Designing a minibinder against YciE

A tryptophan sits in the middle of our site, on a helical surface it shares with histidines, threonines and charged side chains. The target is YciE, a ferritin-like metal-binding protein from Actinomycetes.

Here is the target sequence: MKLDKAVGLVREAEEGLAKTLATLGGRHATEHDVYHMSHALAERCREHLAKLTPFAEDLGASLPDSEAGTSPGGAADTLRRMASTVLGRSEATGMMLVIDLRDAYLMAQRAEISWVILLQAAKAARQANLEQVATSYREEAEGTAKWLRTHLKTSSPQVFATD

And here is our starting minibinder, 87 residues long: MRERIKKVFDKADEELEEIARNHVKTGKDAENYAIARSIIKEWRERFEAGELDHLTDDDDLDMIANQLANYLAYAFGTKDERAFKLV

The two are predicted to dock like this:
Amino acid sequence: MKLDKAVGLVREAEEGLAKTLATLGGRHATEHDVYHMSHALAERCREHLAKLTPFAEDLGASLPDSEAGTSPGGAADTLRRMASTVLGRSEATGMMLVIDLRDAYLMAQRAEISWVILLQAAKAARQANLEQVATSYREEAEGTAKWLRTHLKTSSPQVFATD
Amino acid sequence: MRERIKKVFDKADEELEEIARNHVKTGKDAENYAIARSIIKEWRERFEAGELDHLTDDDDLDMIANQLANYLAYAFGTKDERAFKLV
């Protein structure tokens, strides 16, 4: 049964999201909602990981070392460098916030879909305790993604559409 | 739409007052409340400055309501922002 692999996918995604949120908060500490919410949401990820540990141990799950918290390469890094060079420091900070929020949103979506996979696997395996946990934590991951998406909608036009 | 967004902020302030009266019992509660109150005030100031003028439809209204609900959940000490209905 491959339930241990589904647990591993979720742990990898949650570790990556926690690192991404910690980076987001640390880089944008003067955005007070981003700073405080990123800390709280990273702690949410750590609580999810702690809850999964007994299940991973019982299943003998092996978790690969995760590099999933790294930013998308290439174009995003180039855009950040261009913003710093061309737009000046305050405009570059706004651009970097939008890029970092977008990257965090994608990581949160990866976590949410990983919980969906684990939830279906737990249902098929009739693992009622794991099913209950996955139901709850999928909803929490969805909430994390939604906050990041809404912040992007409220703040990104200020960066791109104004002088 | 500005009038509807203003009502969302007004409702959020009502929820903050309720939290202050009924849920702030410890120093940690007071800290979380003060942080959330300050964040909501900052966003109201940005709203009043016109920074949210691009929000023009019902989806946008739901979006700002969700954003403020997250800060209210932070103040309350809950993970469930859906408990705060601002629309």

Every structure and binding outcome you will meet is a computer prediction, with nothing measured at the bench.

That tryptophan is the target's Trp147, and binder Asn70 and Tyr71 rest against it. The binder's second helix faces target His32, Asp33 and His36, while its third runs from target Thr154 across to Ala40. Loops reach the edges. Each mutant carries swaps in the binder and is compared with the parent, our best design up to that point.

Mutant 1. With E42L and E51S, predicted affinity falls sharply. In helix 2, Glu42 hydrogen-bonds to target His32, which leucine cannot do. In the following loop, Glu51 lies against target Gln158, which the shorter serine only grazes. Binder Gln67 also loses its hydrogen bond to target Thr154. We keep the parent.

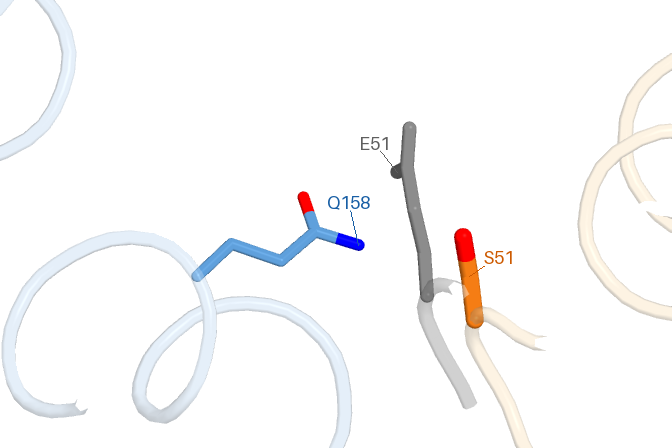
E51S beside target Gln158, with the old side chain in gray, the new one in orange and the target in blue. Each close-up shows one of several predicted models, with close polar atoms joined by dashes; a bond that most other predictions lack is treated as absent in the text.

Mutant 2. Next to the parent, the I35T and E51A mutant is predicted to bind worse. Threonine in helix 2 still meets target His36, though with less hydrophobic surface than isoleucine offers. Alanine hardly reaches target Gln158, and binder His54 and Gln67 lose contacts with target Thr154. Either swap could be responsible, and neither stays.

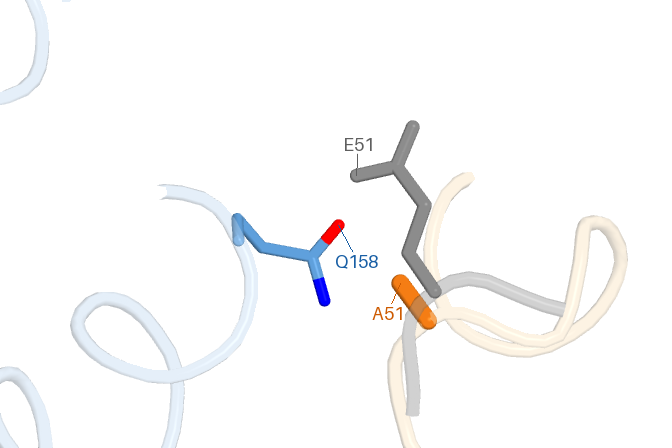
E51A and target Gln158.

Mutant 3. Our model suggests that N66E with Y74S, both in helix 3, greatly hinders recognition. Glutamate keeps asparagine's contact with target Lys146 but loses Thr150. The ring of Tyr74 covers target His36, Met37 and Ala40, whereas serine offers just a hydrogen bond to His36. Uncovering that partly hydrophobic patch is a plausible cost, so we stay with the parent.

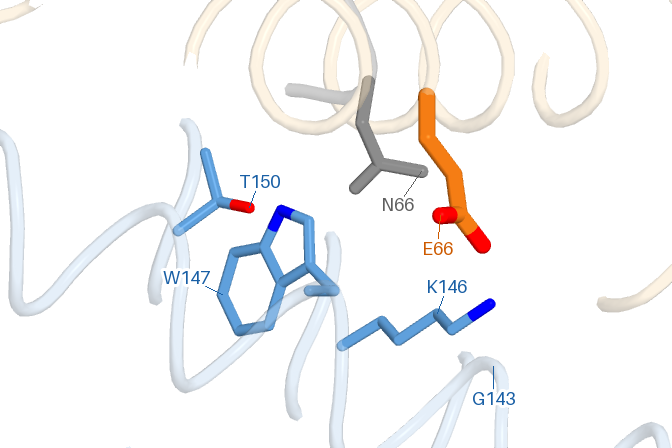
N66E among target Gly143, Lys146, Trp147 and Thr150.

Mutant 4. For L52E and L55A, the predicted outcome is a large loss of affinity. Both loop leucines only brush the target around Thr154. Glu52 gains a hydrogen bond to target Gln158, but Ala55 makes no lasting contact, and binder His54 loses its bond to the backbone of target Lys153. Perhaps the leucines hold this loop in shape. We leave them in.

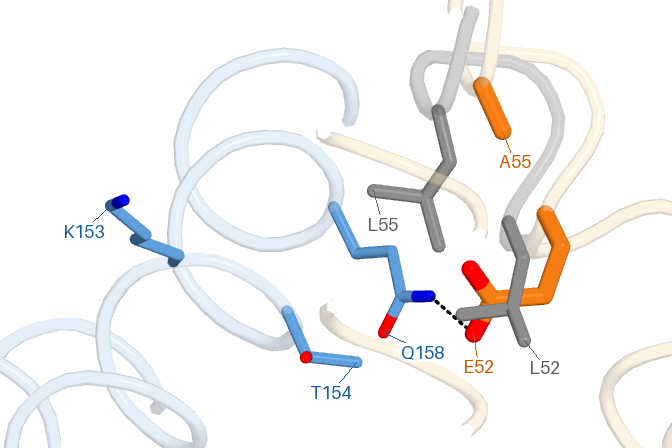
L52E and L55A near target Lys153, Thr154 and Gln158.

Mutant 5. With Q67M and K79Y, predicted affinity goes down. Methionine in helix 3 trades glutamine's hydrogen bond to target Thr154 for packing against Thr150. In the loop beyond, Lys79 forms salt bridges with target Glu47 and Glu140. Neutral tyrosine gives up both, leaning on target Ala40 and bonding to Arg44 through its backbone. We cannot divide the cost between the swaps, and the parent stands.

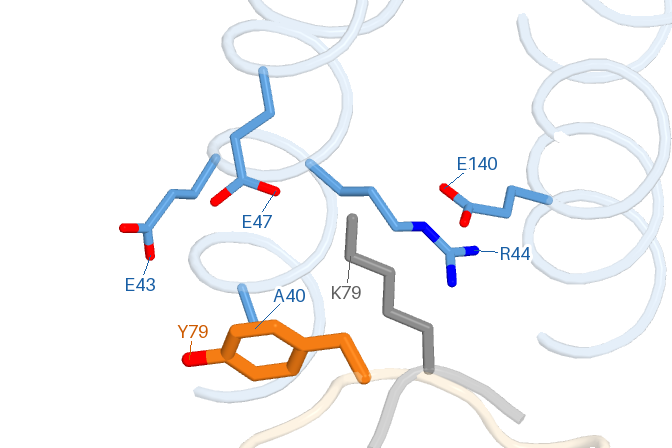
K79Y with target Ala40, Glu43, Arg44, Glu47 and Glu140.

Mutant 6. Compared with the parent, I35Q plus K79R is expected to bind far worse. Polar glutamine still touches target His36. Arginine keeps both of lysine's salt bridges and adds a hydrogen bond to target His48, but brings its positive charge close to target Arg44. Repulsion there may contribute, as may the loss of hydrophobic Ile35. We discard both.

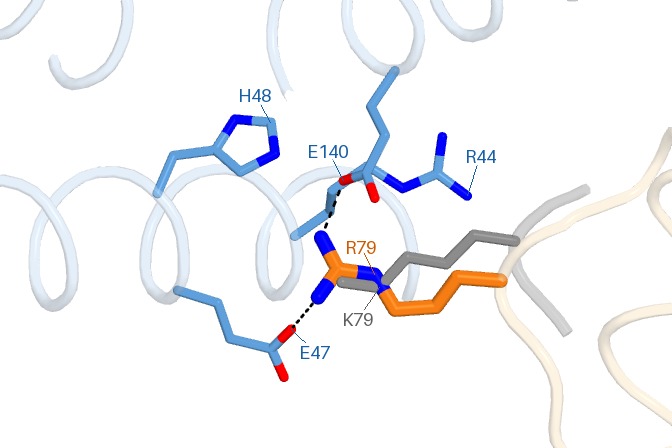
K79R among target Arg44, Glu47, His48 and Glu140.

Mutant 7. The model suggests that L55Y with Q67H strongly impairs recognition. Tyr55 reaches further than leucine, lying against target Lys153 and bonding to Thr154. His67 gives up glutamine's bond to that threonine and nestles against target Trp147, Thr150 and His151. Yet binder Tyr71 loses its packing on Trp147, so the new rings may be displacing their neighbours. Neither is kept.

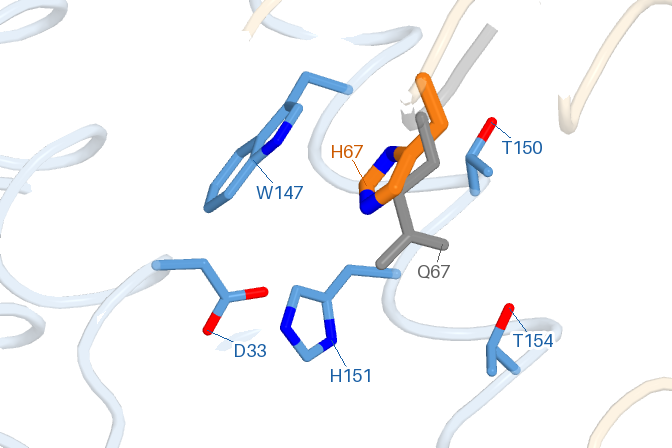
Q67H with target Asp33, Trp147, Thr150, His151 and Thr154.

Mutant 8. For I35S, L52V and K79E, the forecast is a large loss of affinity. The model cannot place this binder with confidence, so we have no new contacts to read. Two hydrophobic side chains shrink, and an acid replaces the lysine that paired with target Glu47 and Glu140. Repulsion is a reasonable guess, and we keep the parent.

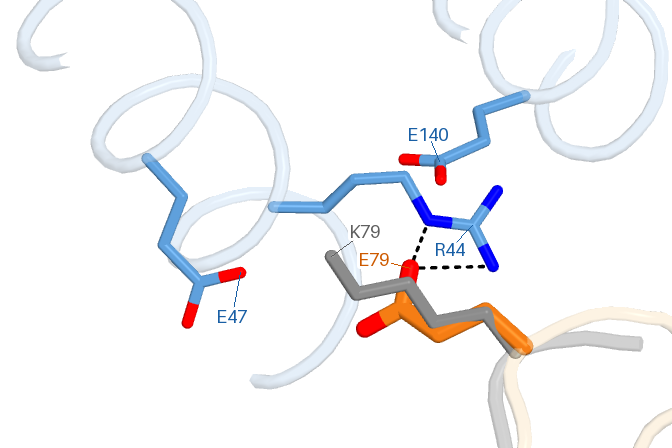
K79E and target Arg44, Glu47 and Glu140.

Mutant 9. With E42L, E51D and Y71W, predicted affinity drops steeply. Leu42 leaves target His32, while Asp51 hydrogen-bonds to target Gln158. In helix 3, the hydroxyl-bearing Tyr71 bonds to both Asp33 and Trp147 of the target. Tryptophan makes neither bond, lying instead against Asp33, His36 and Met37. That missing link across the site may matter, and we drop all three.

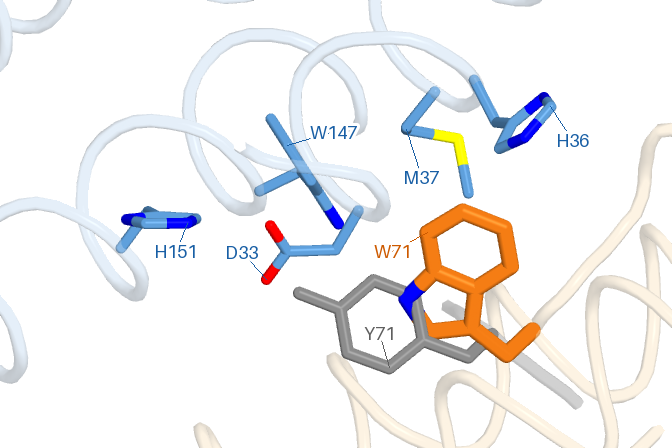
Y71W among target Asp33, His36, Met37, Trp147 and His151.

Mutant 10. Beside the parent, I35Q with L52I is predicted to bind far worse. In the parent, Ile35 rests on target His36 and Leu52 skims target Thr154. The mutant yields no reliable arrangement, so contacts cannot explain the result. Every replacement of Ile35 so far is more polar and belongs to a poorer design, though always alongside other swaps. The parent stays.

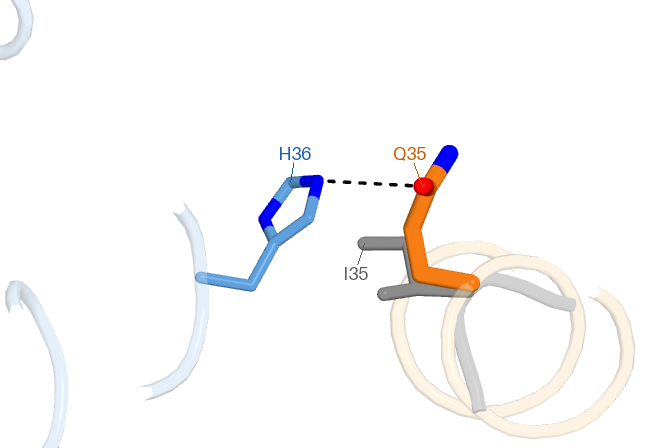
I35Q and target His36.

Mutant 11. Our model suggests that R46Q, E51K and K79P together severely hinder recognition. Position 46, in helix 2, makes only glancing contact before and after, and Lys51 loosens the contact with target Gln158. Proline bonds through its backbone to target Arg44 but has no charge for Glu47 or Glu140. Those lost salt bridges are one likely cost. Nothing carries forward.

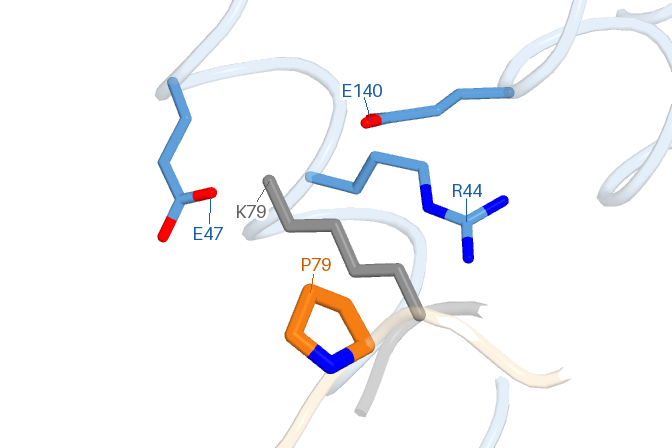
K79P with target Arg44, Glu47 and Glu140.

Mutant 12. For M63L, Q67N and N70Q, all in helix 3, the predicted outcome is a gain of affinity. Where methionine lay on target Thr150 and Lys153, Leu63 lies against Lys146 and Arg149 and bonds through its backbone to Thr150. Asn67 hydrogen-bonds to target Trp147 in place of Thr154. Gln70, longer than asparagine, reaches target Arg44 and the backbone of Gly143. Binder Asp62 also gains a salt bridge to target Lys146, although binder Glu42 leaves target His32. The helix seems to settle differently, and the three swaps jointly give us a new parent.

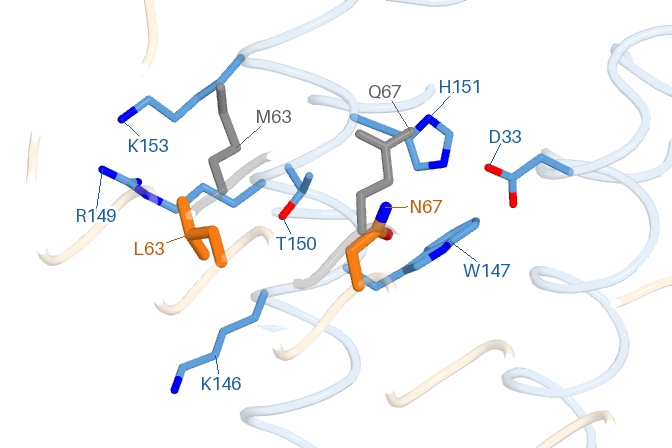
M63L and Q67N with target Asp33, Lys146, Trp147, Arg149, Thr150, His151 and Lys153.

Mutant 13. With L55V, L63W and I64V, predicted affinity falls a long way. Val55 loses leucine's contact with target Lys153, and Val64 loses a faint one with Thr150. Trp63 spreads over target Lys146, Arg149, Thr150 and Lys153, but its backbone bond goes, as do the bonds from binder Asp62 and Asn66. The bulky ring may unseat the helix. We keep the parent.

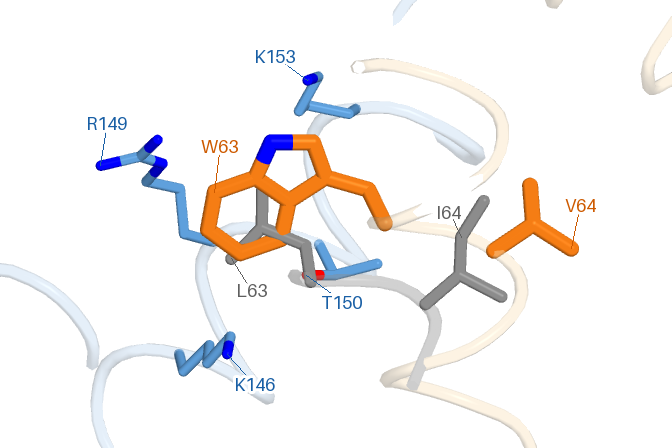
L63W and I64V near target Lys146, Arg149, Thr150 and Lys153.

Mutant 14. Next to the parent, I39E with R82V is expected to bind worse. In helix 2, Ile39 sits against target His32 and Asp33. Glutamate bonds to the backbone of Asp33 but puts acid beside acid. Near the binder's tail, valine loses arginine's salt bridges to target Glu139 and Glu140. Both changes look electrostatically unfavourable, and neither stays.

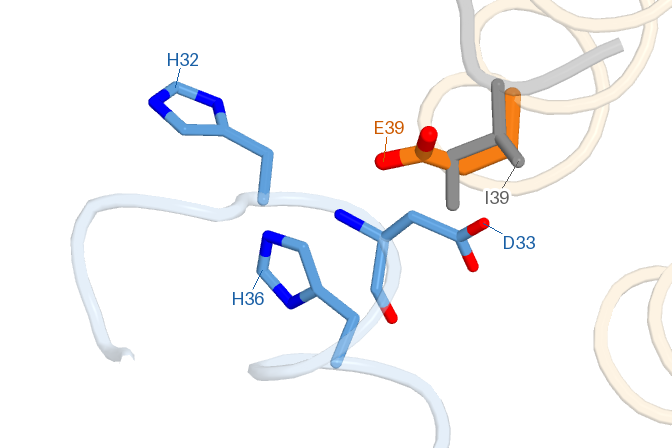
I39E with target His32, Asp33 and His36.

Mutant 15. The model suggests that N67M with E81K enhances recognition. Methionine exchanges asparagine's hydrogen bond for packing against target Trp147, a natural partner for a flexible hydrophobic chain, and keeps the contact with Thr150. In the loop, Glu81 paired with target Arg44; Lys81 pairs with target Glu47, taking over from binder Lys79. Met67 also appeared in mutant 5, which fared worse, so its value may depend on its company. This pair makes the new parent.

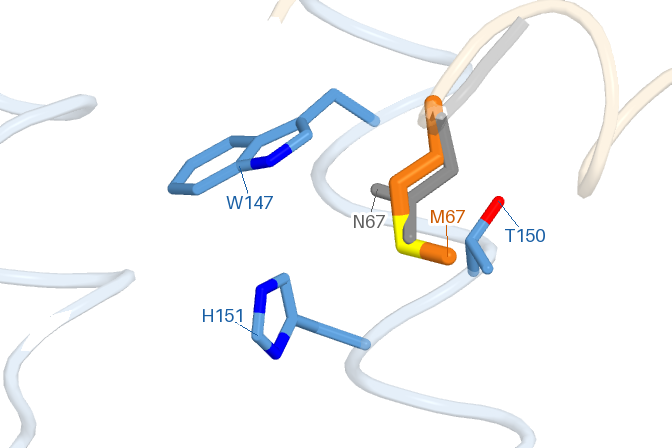
N67M against target Trp147, Thr150 and His151.

Mutant 16. For L63T and K81R, we get a large predicted loss of affinity. Threonine keeps the backbone bond to target Thr150 and bonds to Lys153, but abandons Lys146 and Arg149. Arg81 leaves target Glu47 for Glu139, ending up near positively charged Lys146. Binder Asp62 and Asn66 again lose their bonds, hinting at a shifted helix. Both swaps are dropped.

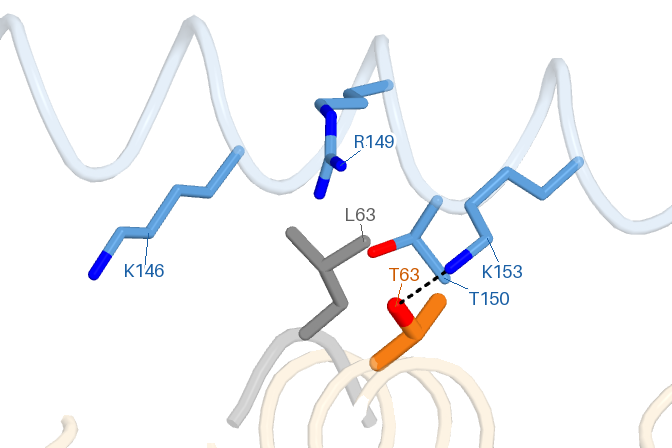
L63T with target Lys146, Arg149, Thr150 and Lys153.

Mutant 17. With D62Q and L63I, predicted affinity is sharply down. Neutral Gln62 loses the salt bridge to target Lys146. Isoleucine, branched closer to the backbone than leucine, moves from target Lys146 and Arg149 to Thr150 and Lys153, much as threonine did. Shape may therefore count as much as hydrophobicity here. The parent stands.

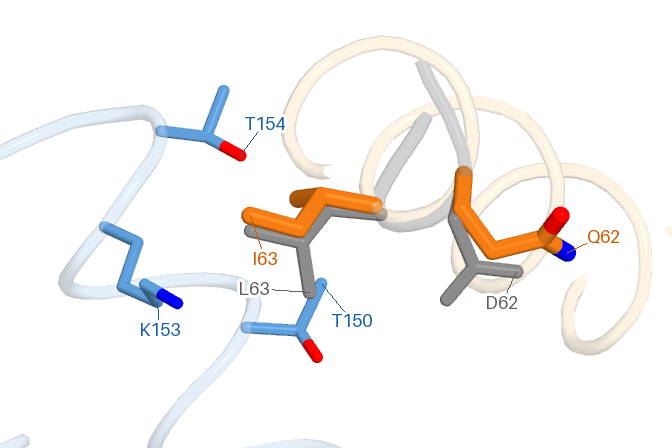
L63I and D62Q near target Thr150, Lys153 and Thr154, with the old binder laid onto the new pose.

Mutant 18. Compared with the parent, W43L plus E51Y is predicted to bind far worse. In helix 2, Trp43 hydrogen-bonds to target Asp33 and rests against His151 and Thr154. Leucine, smaller and lacking the ring NH, keeps none of this. Tyr51 trades a hydrogen bond to target Gln158 for packing. The missing tryptophan is a likely cost, and we keep neither swap.

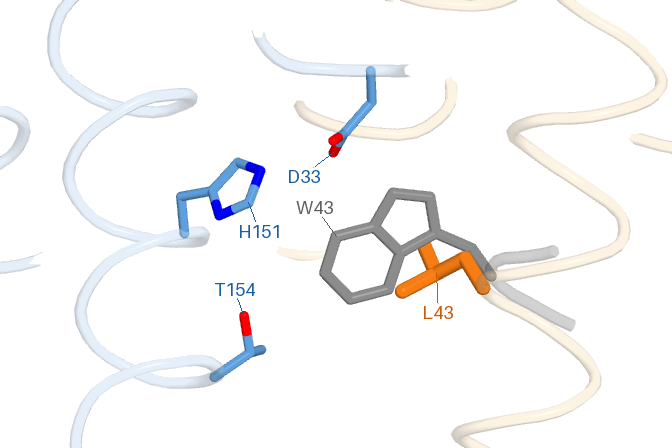
W43L and target Asp33, His151 and Thr154.

So our best design is mutant 15, carrying M63L, Q67M, N70Q and E81K relative to the start. It is predicted to bind far better than the starting design, with a confidently modelled interface.

Here is its sequence: MRERIKKVFDKADEELEEIARNHVKTGKDAENYAIARSIIKEWRERFEAGELDHLTDDDDLDLIANMLAQYLAYAFGTKDKRAFKLV

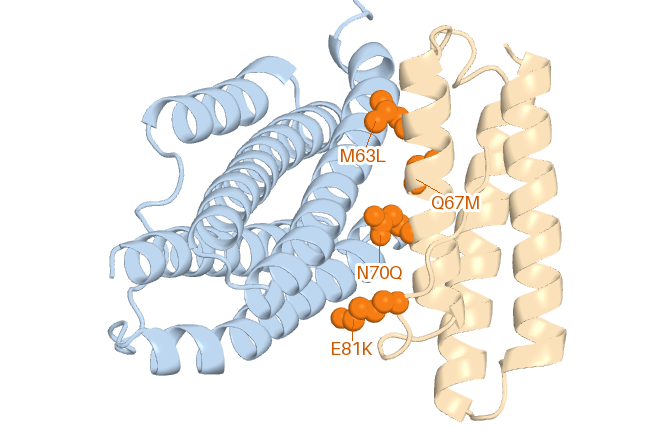
The whole final complex, with the target in pale blue, the binder in pale orange and side chains that differ from the start as orange spheres.

What, then, does this target want? Our swaps all came in groups, so each preference is an inference. At the centre, the predictions favor binder aromatics that also hydrogen-bond: Trp43 to target Asp33, and Tyr71 to target Asp33 and Trp147. Along helix 3, they favor leucine at 63 against target Lys146 and Arg149, methionine at 67 against Trp147, glutamine at 70 reaching Arg44 and Gly143, and tyrosine at 74 over Met37 and Ala40.

Around that centre, they favor hydrophobic side chains at binder positions 35, 39, 52 and 55, and complementary charges: Asp62 for target Lys146, and Lys81 for target Glu47. They disfavor shrinking the interface aromatics, putting bulky or beta-branched residues at 63, and placing like charges together, even when the swap brings a new contact with it.